The target was proliferating cell nuclear antigen (PCNA) from Entamoeba.

Target sequence: MSKFAFKNLEELKGIVQMIEKTNADYIPFVLDQDSLKIQMINSSTTVYFSVELKEELFHYLTCKERIQFSVPSQFFCNYILKTCQVSSELTVEIKKKKILFTTYKKGSPFTSGIPLTLCKSTIEFQQPKKKGDARITMKTIELIKSVKVVAGMDQPQISFKIHKNGKYEIIGSGNSIYQDSIQYFNEDGVLASVNLKETFNTSALLSFICVSPPLDYITILFYKSGPTYFQYHNALLDIVVVISKMRD

Starting nanobody, numbered sequentially rather than by an antibody scheme: QVQLVESGGGLVQAGDSLRLSCAASGLTSSNPVMGWFRQAPGREREFVASITSFGVKLYGTDSVKGRFAISRDNAKNTMYLQMNSLKPEDTAVYYCAAVLNPKSLEYFDYWGQGTQVTVSS

Backbone model:
């Protein structure tokens, strides 16, 4: 049957945080020959994310045929967090009627099991049809800092204002007491065919973009008509977050 | 009040394509979800596909996989179902559905009257 063993659980902590913010009862997994994928939408259906855990994250990944299955979110999140406290090792085995999770504490195995539940529906992540009307590439840590500045000023809205000349601004707004906060950027990682401004809930970016540990770079794709894509990766993970924008 | 009006149904030959449309009004929430269901005679209504306001799609059974495509034009408040390589098994009444404050991509509060699709062999 299919099985896999994680090399590194630290990369999963940020993903657990994202999963918890969805308020979903179950996590849908897609296991292929070379990766494990998690594709979820939050309960208000305003944020979609896709995480691909690449084969480099695993000591081994064995999959005879593509399988889509679900795991209770509380079980998985608590199991990962608990395992990270006592071990970096986690083995998952998918049997005909159950999934077994085994961790090791000083060489001693501890196994937990859940019933195997196959997914009945398939979420499809829609690929961007073009490179966006505007594009920002920046260090992920710098974006996290900027979002936290807006949140620290208790601004419920965050906007990206992008100019054709490659300058952009991150604007916090919507607090009835404070004036808007504006952070100015003039960086090489901006491509824009149009001037545009897009506004989001600050809490959505805090919950789904501020992943720990931060990956090196993030690319943000903006469309005049359509959602915004936040794409980031390293050698172990590919993450795409799609966030609906607020209406004017 | 939400109103949903399907169009584009009809009689076609096996292997043909057809595009259904659903014009919506009264979608007053910020992130309404729209979807398609179908019901063949003597069978239960089945989920075909759904789509969020920002283009995340959910497809029902593998039997429609790769043949049907859902899409949405938010500016026109219109949802589409492109049906390719139609088979006699696709013969059904197709219903448009919507939900204003969604909790999932499969539960819907509002329904259209349906449009008949008939695929002859």
């Amino acid at each position: 049957m299919s099985k896999f063993a994680f090399k590194n659980l630290e990369e999963l902590k940020g993903i657990v945080q994202m999963i918890e913010k969805t308020n979903a009862d179950y996590i849908p997994f897609v296991l292929d020959q070379d990766s494990l994928k998690i594709q979820m939408i939050n309960s208000s259906t305003t944020v979609y994310f896709s995480v691909e855990l690449k084969e480099e994250l695993f000591h081994y990944l064995t999959c005879k045929e593509r399988i889509q299955f679900s795991v209770p979110s509380q079980f998985f999140c608590n199991y990962i967090l608990k395992t990270c406290q006592v071990s970096s090792e986690l083995t998952v085995e998918i049997k005909k009627k159950k999934i077994l999770f085994t961790t090791y504490k000083k060489g001693s195995p501890f196994t937990s099991g859940i019933p195997l539940t196959l997914c009945k529906s398939t979420i499809e992540f829609q690929q961007p049809k073009k490179k966006g009307d505007a594009r920002i590439t920046m260090k992920t840590i710098e974006l996290i800092k900027s979002v936290k500045v807006v949140a620290g000023m208790d601004q419920p809205q965050i906007s990206f204002k992008i100019h054709k000349n490659g300058k952009y601004e991150i604007i916090g707004s919507g607090n009835s007491i404070y004036q808007d906060s504006i952070q100015y950027f003039n960086e090489d990682g901006v491509l824009a065919s149009v001037n545009l401004k897009e506004t989001f809930n600050t809490s959505a970016l805090l919950s789904f973009i501020c992943v720990s540990p931060p990956l090196d770079y993030i690319t943000i794709l903006f469309y005049k008509s359509g959602p915004t894509y936040f794409q980031y990766h390293n050698a172990l993970l590919d993450i795409v977050v799609v966030i609906s924008k607020m209406r004017d | 009040q939400v109103q949903l009006v399907e169009s584009g149904g009809g009689l076609v030959q096996a292997g043909d394509s057809l595009r259904l449309s659903c014009a919506a009004s009264g979608l007053t929430s910020s992130n309404p979800v729209m979807g398609w269901f179908r019901q063949a005679p003597g069978r239960e209504r089945e989920f075909v596909a759904s789509i969020t306001s920002f283009g995340v799609k959910l497809y029902g059974t593998d039997s429609v996989k790769g043949r049907f495509a859902i899409s949405r034009d938010n500016a026109k408040n219109t949802m589409y179902l492109q049906m390719n390589s139609l088979k006699p098994e696709d013969t059904a009444v197709y219903y448009c559905a919507a939900v204003l404050n969604p909790k999932s991509l499969e539960y819907f509060d509002y329904w259209g009257q349906g449009t008949q699709v008939t695929v002859s062999s």

All structures and all effects of substitutions described here were inferred from computational predictions, not measured.

## Round 1: Y59F

Y59F, in the nanobody's CDR2, made no real difference to the prediction. The substitution removed the tyrosine hydroxyl and kept the aromatic ring. Neither the starting design nor the variant could be placed on the target with confidence, so the comparison said little about what this position needed. The starting design remained the baseline.

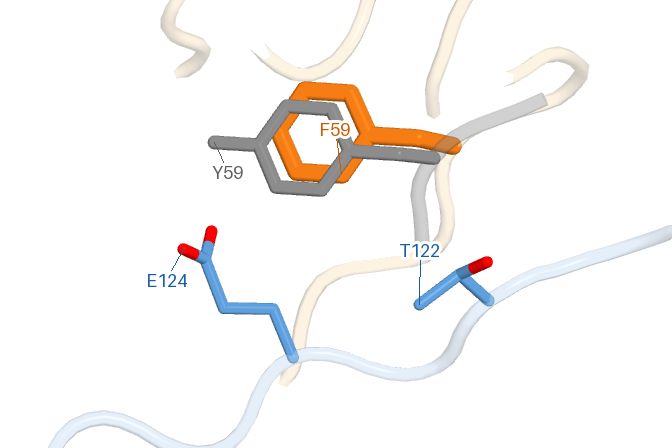
Y59F near target T122 and E124, with the old side chain in gray, the new one in orange and target residues in blue. Only one of the repeated predictions is pictured each time, with dashes for its possible hydrogen bonds; some don't hold up in repeat predictions, and the text doesn't count them.

## Round 2: L58K

The neighbouring CDR2 substitution L58K ranked about level with the baseline. It exchanged a hydrophobic side chain for a long, positively charged one, but the binding mode was again unresolved before and after. A tie between two uncertain models was weak evidence that lysine suited the site, and L58 was kept.

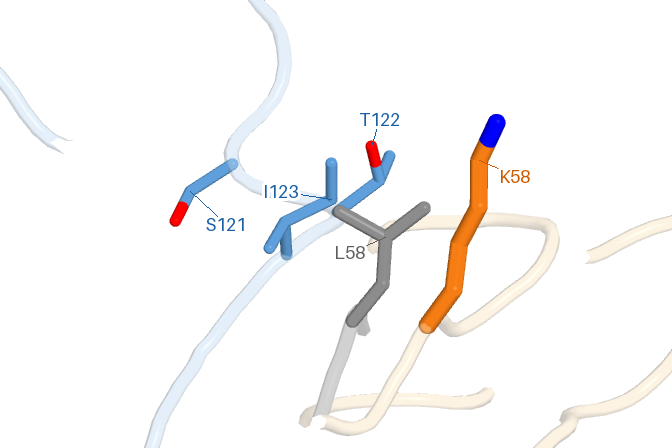
L58K beside target S121, T122 and I123.

## Round 3: V99T

V99T, in CDR3, came out ahead in the prediction and became the baseline. The nanobody now adopted a defined pose, yet T99 itself made no consistent contact with the target, so the contacts did not explain the gain. Threonine has nearly the shape of valine, with a hydroxyl replacing one methyl group, and it may have acted indirectly through the conformation of the loop.

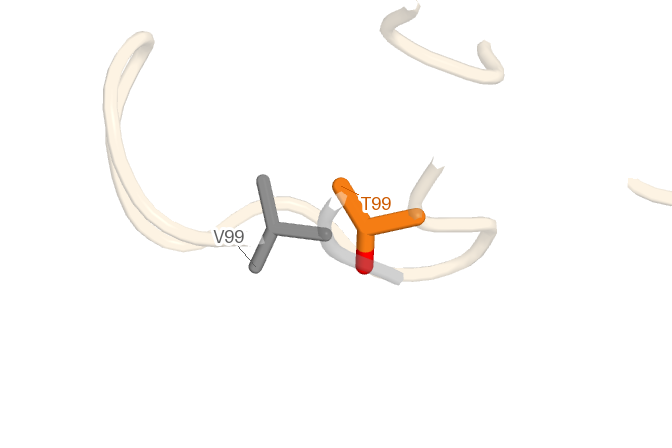
V99T, with no target residue near enough to be shown.

## Round 4: S30A

Predicted binding was essentially unchanged by S30A in CDR1. The serine had only grazed R247, in a target loop, whereas the alanine rested against it. The serine hydroxyl therefore seemed dispensable, and the somewhat closer nonpolar contact brought no evident benefit. The baseline kept S30.

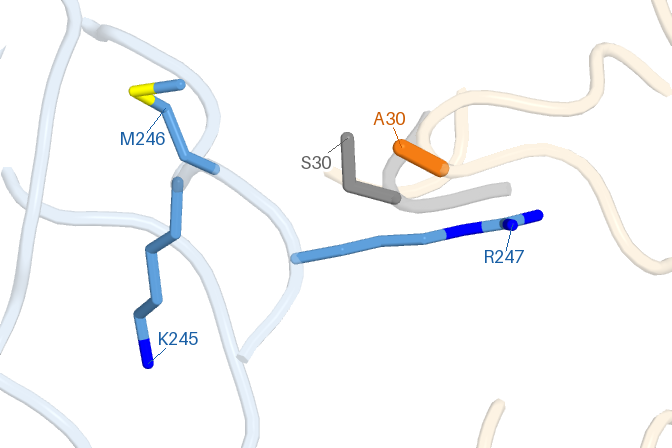
S30A alongside target K245, M246 and R247.

## Round 5: L58D

L58D was predicted to diminish binding severely. In the baseline, the nanobody's L58 lay against target S121 and I123, the latter a hydrophobic strand residue. With aspartate, no reliable pose remained. A short, charged side chain would cover isoleucine poorly and be costly to withdraw from water, which probably accounted for the loss. Lysine's earlier tie did not contradict this, since that design had no settled interface to lose. The substitution was discarded.

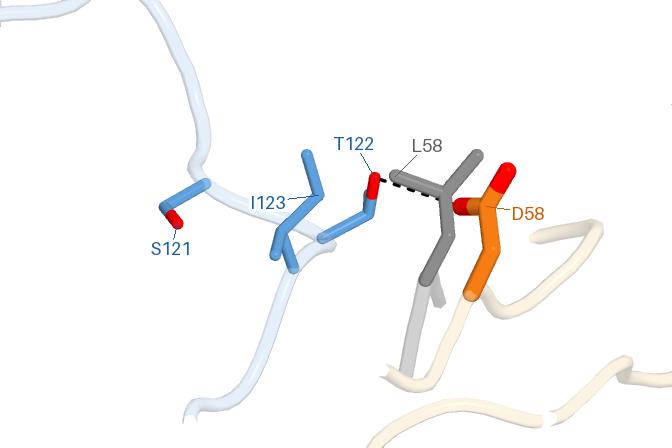
L58D next to target S121, T122 and I123.

## Round 6: K57T

With K57T in CDR2, the design ranked far worse than the baseline. K57 had engaged E124, on a target strand, through a backbone-to-backbone hydrogen bond, side-chain packing and a salt bridge. The threonine variant had no dependable pose. Threonine could in principle keep the backbone bond, but it lacks both the reach and the charge of lysine, suggesting that the side chain helped to secure this pairing. K57 stayed.

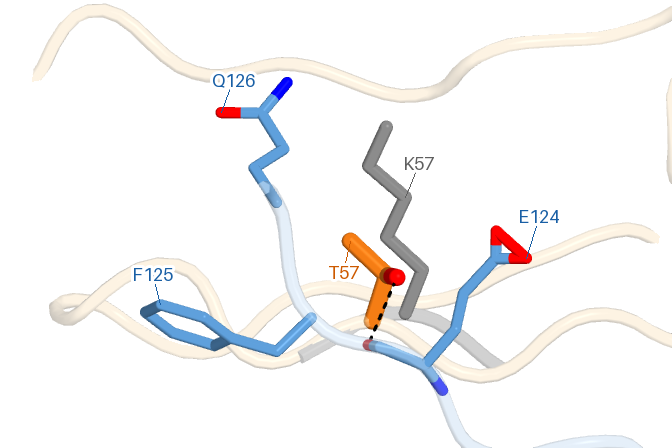
K57T near target E124, F125 and Q126.

## Round 7: S104G

S104G, in CDR3, was expected to enhance affinity greatly. S104 had made only glancing contact with S43 and T45 in a target loop, whereas G104 formed a backbone-to-backbone hydrogen bond with S43. Having no side chain, glycine can approach closely and adopt backbone angles that are unfavorable for other residues, and either property could have allowed this bond.

Other nanobody residues also gained contacts. N31 hydrogen-bonded to the backbone of target S44, V33 settled against target T45, and the backbone of T28 bonded to target R247, although the nanobody's F54 lost its contact with target T46. V99T/S104G became the baseline.

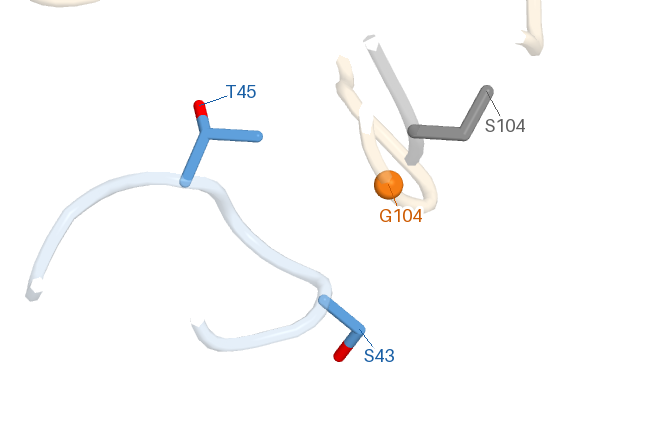
S104G beside target S43 and T45.

## Round 8: V56N

The CDR2 substitution V56N fell far behind in the prediction. V56 had been seated against a hydrophobic cluster formed by target I41, Y48 and F125, and with asparagine the nanobody could no longer be positioned confidently. Asparagine is not much larger than valine, but its amide needs hydrogen-bond partners that such a surface would be unlikely to supply. The baseline was unchanged.

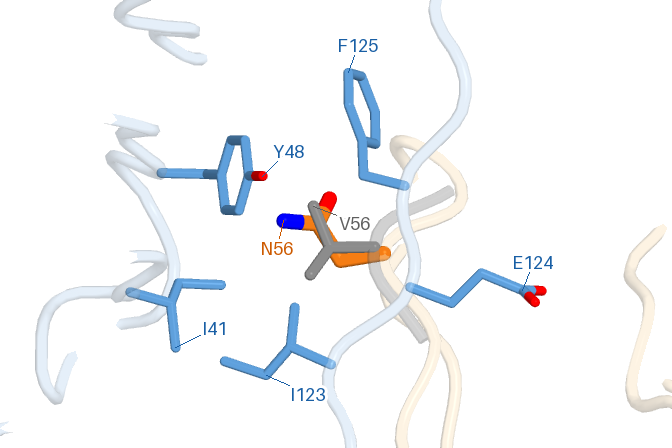
V56N, with the variant superimposed on the earlier design's pose, among target I41, Y48, I123, E124 and F125.

## Round 9: L58V

L58V ranked much worse. L58 had spanned target S121, T122 and I123, while the shorter valine reached only I123. The nanobody's F54 gained contacts with target T46, V47 and S244, but CDR1 lost ground: T28 and S30 parted from target R247, and N31 lost its bond to the backbone of target S44. Hydrophobicity alone thus appeared insufficient at position 58, where the length and shape of leucine probably mattered too. Leucine was retained.

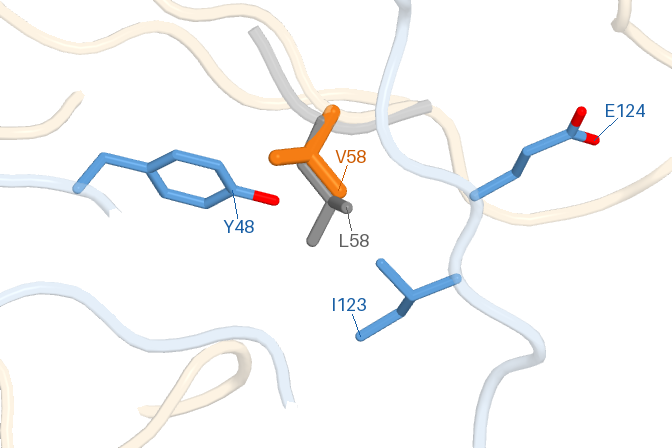
L58V, with the old binder superimposed on the new pose, near target Y48, I123 and E124.

## Round 10: F54W

F54W, in CDR2, was predicted to boost binding substantially. F54 had contacted only target P227 and V242. W54 kept both, extended its packing to T46, V47, Y48, F125 and S244, and formed a hydrogen bond to the backbone of target T45. The larger indole ring seemed to fill a mostly hydrophobic pocket that phenylalanine had only partly occupied, and unlike a phenyl ring it carries an NH that can donate a hydrogen bond.

The nanobody's V56 and L105 also came to lie against target I123, while the bond from its T28 to target R247 was lost. V99T/S104G/F54W was carried forward as the baseline.

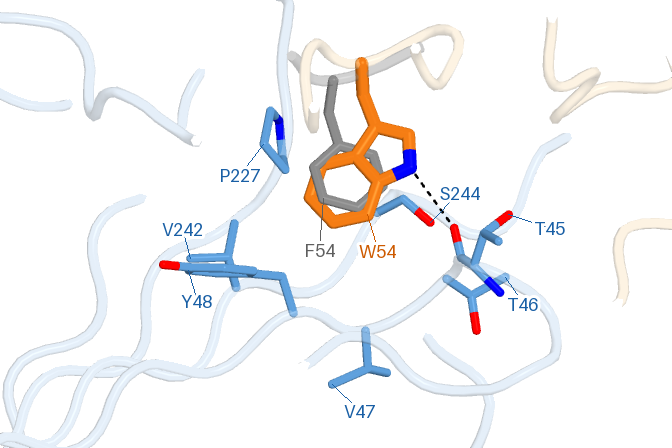
F54W surrounded by target T45, T46, V47, Y48, P227, V242 and S244.

## Round 11: L58F

L58F was expected to reduce affinity. The phenylalanine kept contact with target I123 but left S121 and T122 for Y48 and F125, and the pose shifted. The nanobody's framework residue F47 now met target I123, and W54 met target I41. In CDR1, S30 lost target R247, and N31 gave up its bonds to the backbone of target S44 and T45 while gaining one from its own backbone to T45. The ring apparently found hydrophobic partners at the expense of the wider fit, so L58 remained.

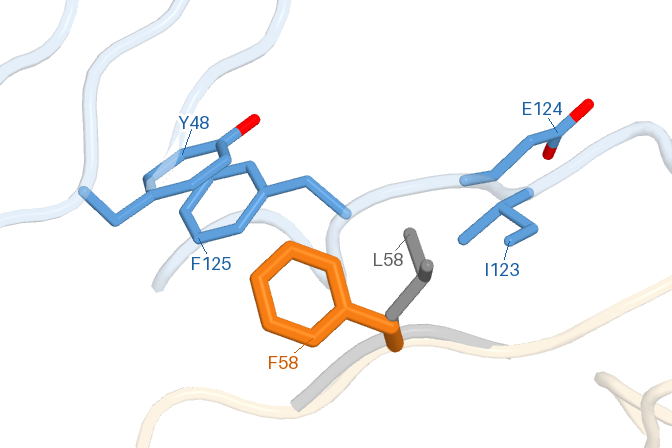
L58F, with the old binder superimposed on the new pose, near target Y48, I123, E124 and F125.

## Round 12: G104T

The prediction placed G104T far behind the baseline. The backbone hydrogen bond to target S43 disappeared, and T104 merely brushed target Y26 in a displaced pose. W54 lost target Y48 and F125, and S30 lost target R247. New contacts, including a salt bridge from the nanobody's E44 to target K120, did not compensate. Like the original serine, threonine seemed unable to make the close backbone approach open to glycine, which was kept.

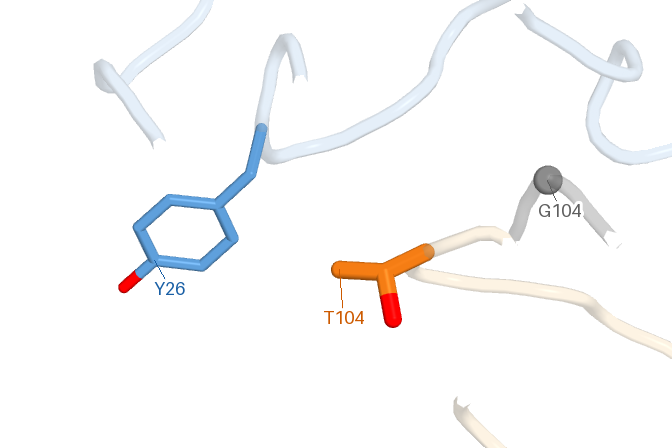
G104T, with the old binder superimposed on the new pose, near target Y26.

## Round 13: V56F

A large drop in predicted binding followed V56F. Valine had contacted target I41, Y48, I123 and F125. Phenylalanine kept Y48 and F125 but exchanged the two isoleucines for P227 and V242, part of the pocket used by W54. The pose moved, with W54 losing target V47 and Y48 and picking up I243, and S30 separating from target R247. The two aromatic side chains probably competed for the same space. The baseline kept V56.

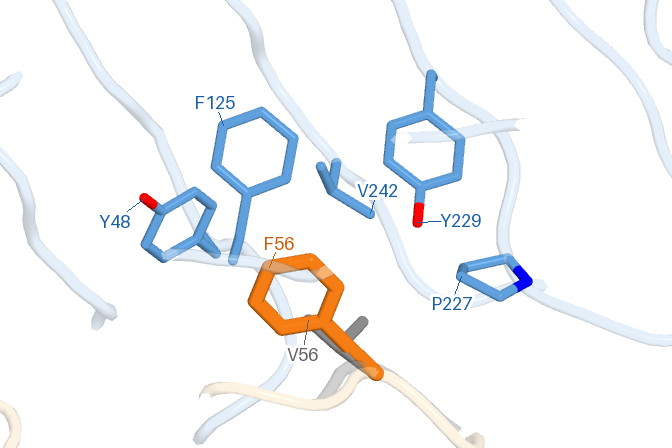
V56F, with the old binder superimposed on the new pose, among target Y48, F125, P227, Y229 and V242.

## Round 14: K103Y

K103Y, in CDR3, ranked considerably worse. The lysine had made only marginal contact with target S43, whereas the tyrosine lay against target A24. The pose shifted, and the nanobody's N31 lost its hydrogen bonds to target S44 and T45. Accommodating the ring may have drawn the nanobody away from that loop, trading well-placed polar bonds for a small packing contact. The substitution was not adopted.

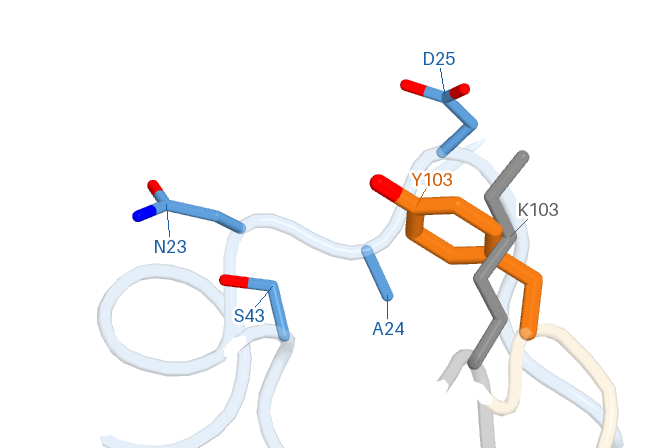
K103Y, with the old binder superimposed on the new pose, near target N23, A24, D25 and S43.

## Round 15: V56Y

V56Y was expected to reduce affinity sharply. Valine's packing against target I41, Y48, I123 and F125 gave way to a model with no trustworthy pose. Tyrosine combined the bulk of phenylalanine with a polar group, and the three replacements together suggested a site that needed a residue both compact and nonpolar. The baseline stood.

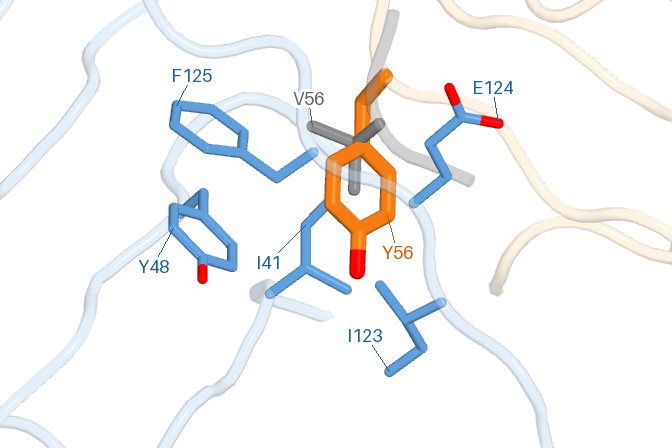
V56Y among target I41, Y48, I123, E124 and F125.

## Round 16: S30V

S30V came out neither ahead nor behind in the prediction. Valine rested against target R247, as serine did in the baseline. Together with the earlier alanine result, this pointed to a peripheral contact that accepted small side chains whether polar or not. Serine was left in place.

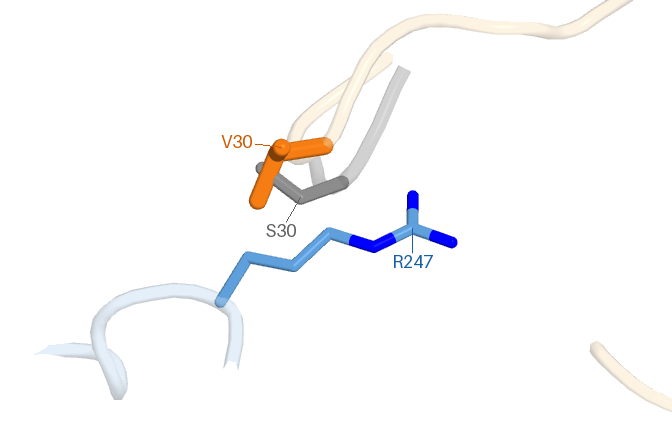
S30V beside target R247.

## Round 17: G104A

G104A was predicted to diminish binding. The backbone bond to target S43 was lost, and A104 had no persistent target contact. In the altered pose, S30 left target R247, and N31 lost its bonds to the backbone of target S44 and T45, although it made other contacts with T45. The setback was smaller than with threonine, but even a methyl group appeared incompatible with the arrangement that glycine allowed. G104 was retained.

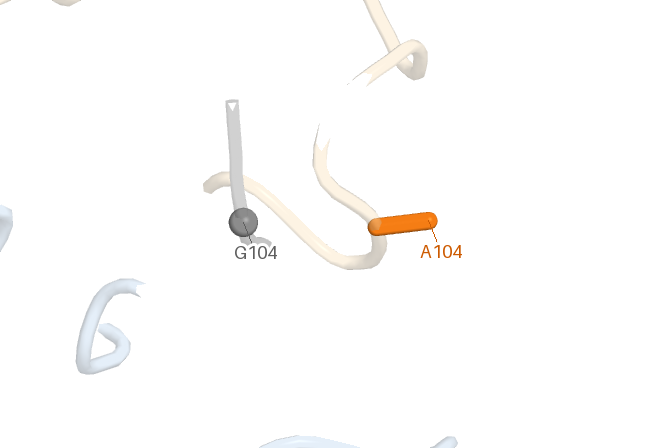
G104A, with the old binder superimposed on the new pose and no target residue near enough to be shown.

## Final design and target preferences

The best design overall was F54W/V99T/S104G, which ranked far better than the starting nanobody and had a confidently predicted interface.

Final sequence: QVQLVESGGGLVQAGDSLRLSCAASGLTSSNPVMGWFRQAPGREREFVASITSWGVKLYGTDSVKGRFAISRDNAKNTMYLQMNSLKPEDTAVYYCAATLNPKGLEYFDYWGQGTQVTVSS

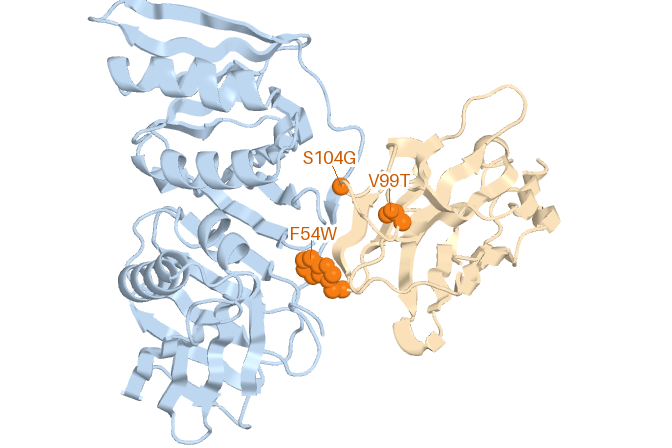
The final complex, with the target in pale blue, the nanobody in pale orange and the side chains that differ from the start as orange spheres.

The predictions favored a hydrophobic core supplied mainly by CDR2. Position 54 did best with tryptophan, which reached target Y48, F125, P227 and V242 and bonded to the backbone of T45. Beside it, position 56 called for a compact nonpolar residue, valine, against target I41, Y48, I123 and F125. Leucine at 58 covered target S121 to I123, and L105 from CDR3 added packing on target I41 and I123.

Backbone hydrogen bonds flanked this core. On one side, the nanobody's K57, Y59 and T61 paired with target E124, T122 and K120, respectively. Lysine was preferred to threonine at 57, although its salt bridge was not evident in the final model. On the other side, the target's S43 to T45 loop was held by bonds from G104 and N31 and by packing from V33 and P102. Glycine was favored over every alternative tried at 104. Threonine at 99 helped without a steady contact, and position 30 accepted serine, alanine or valine.

The predictions disfavored polar or aromatic residues at 56, aspartate, valine or phenylalanine at 58, a side chain at 104, and tyrosine at 103. Added bulk was rewarded at 54, where a pocket appeared to have room for it, whereas elsewhere it tended to shift the pose at the cost of existing contacts.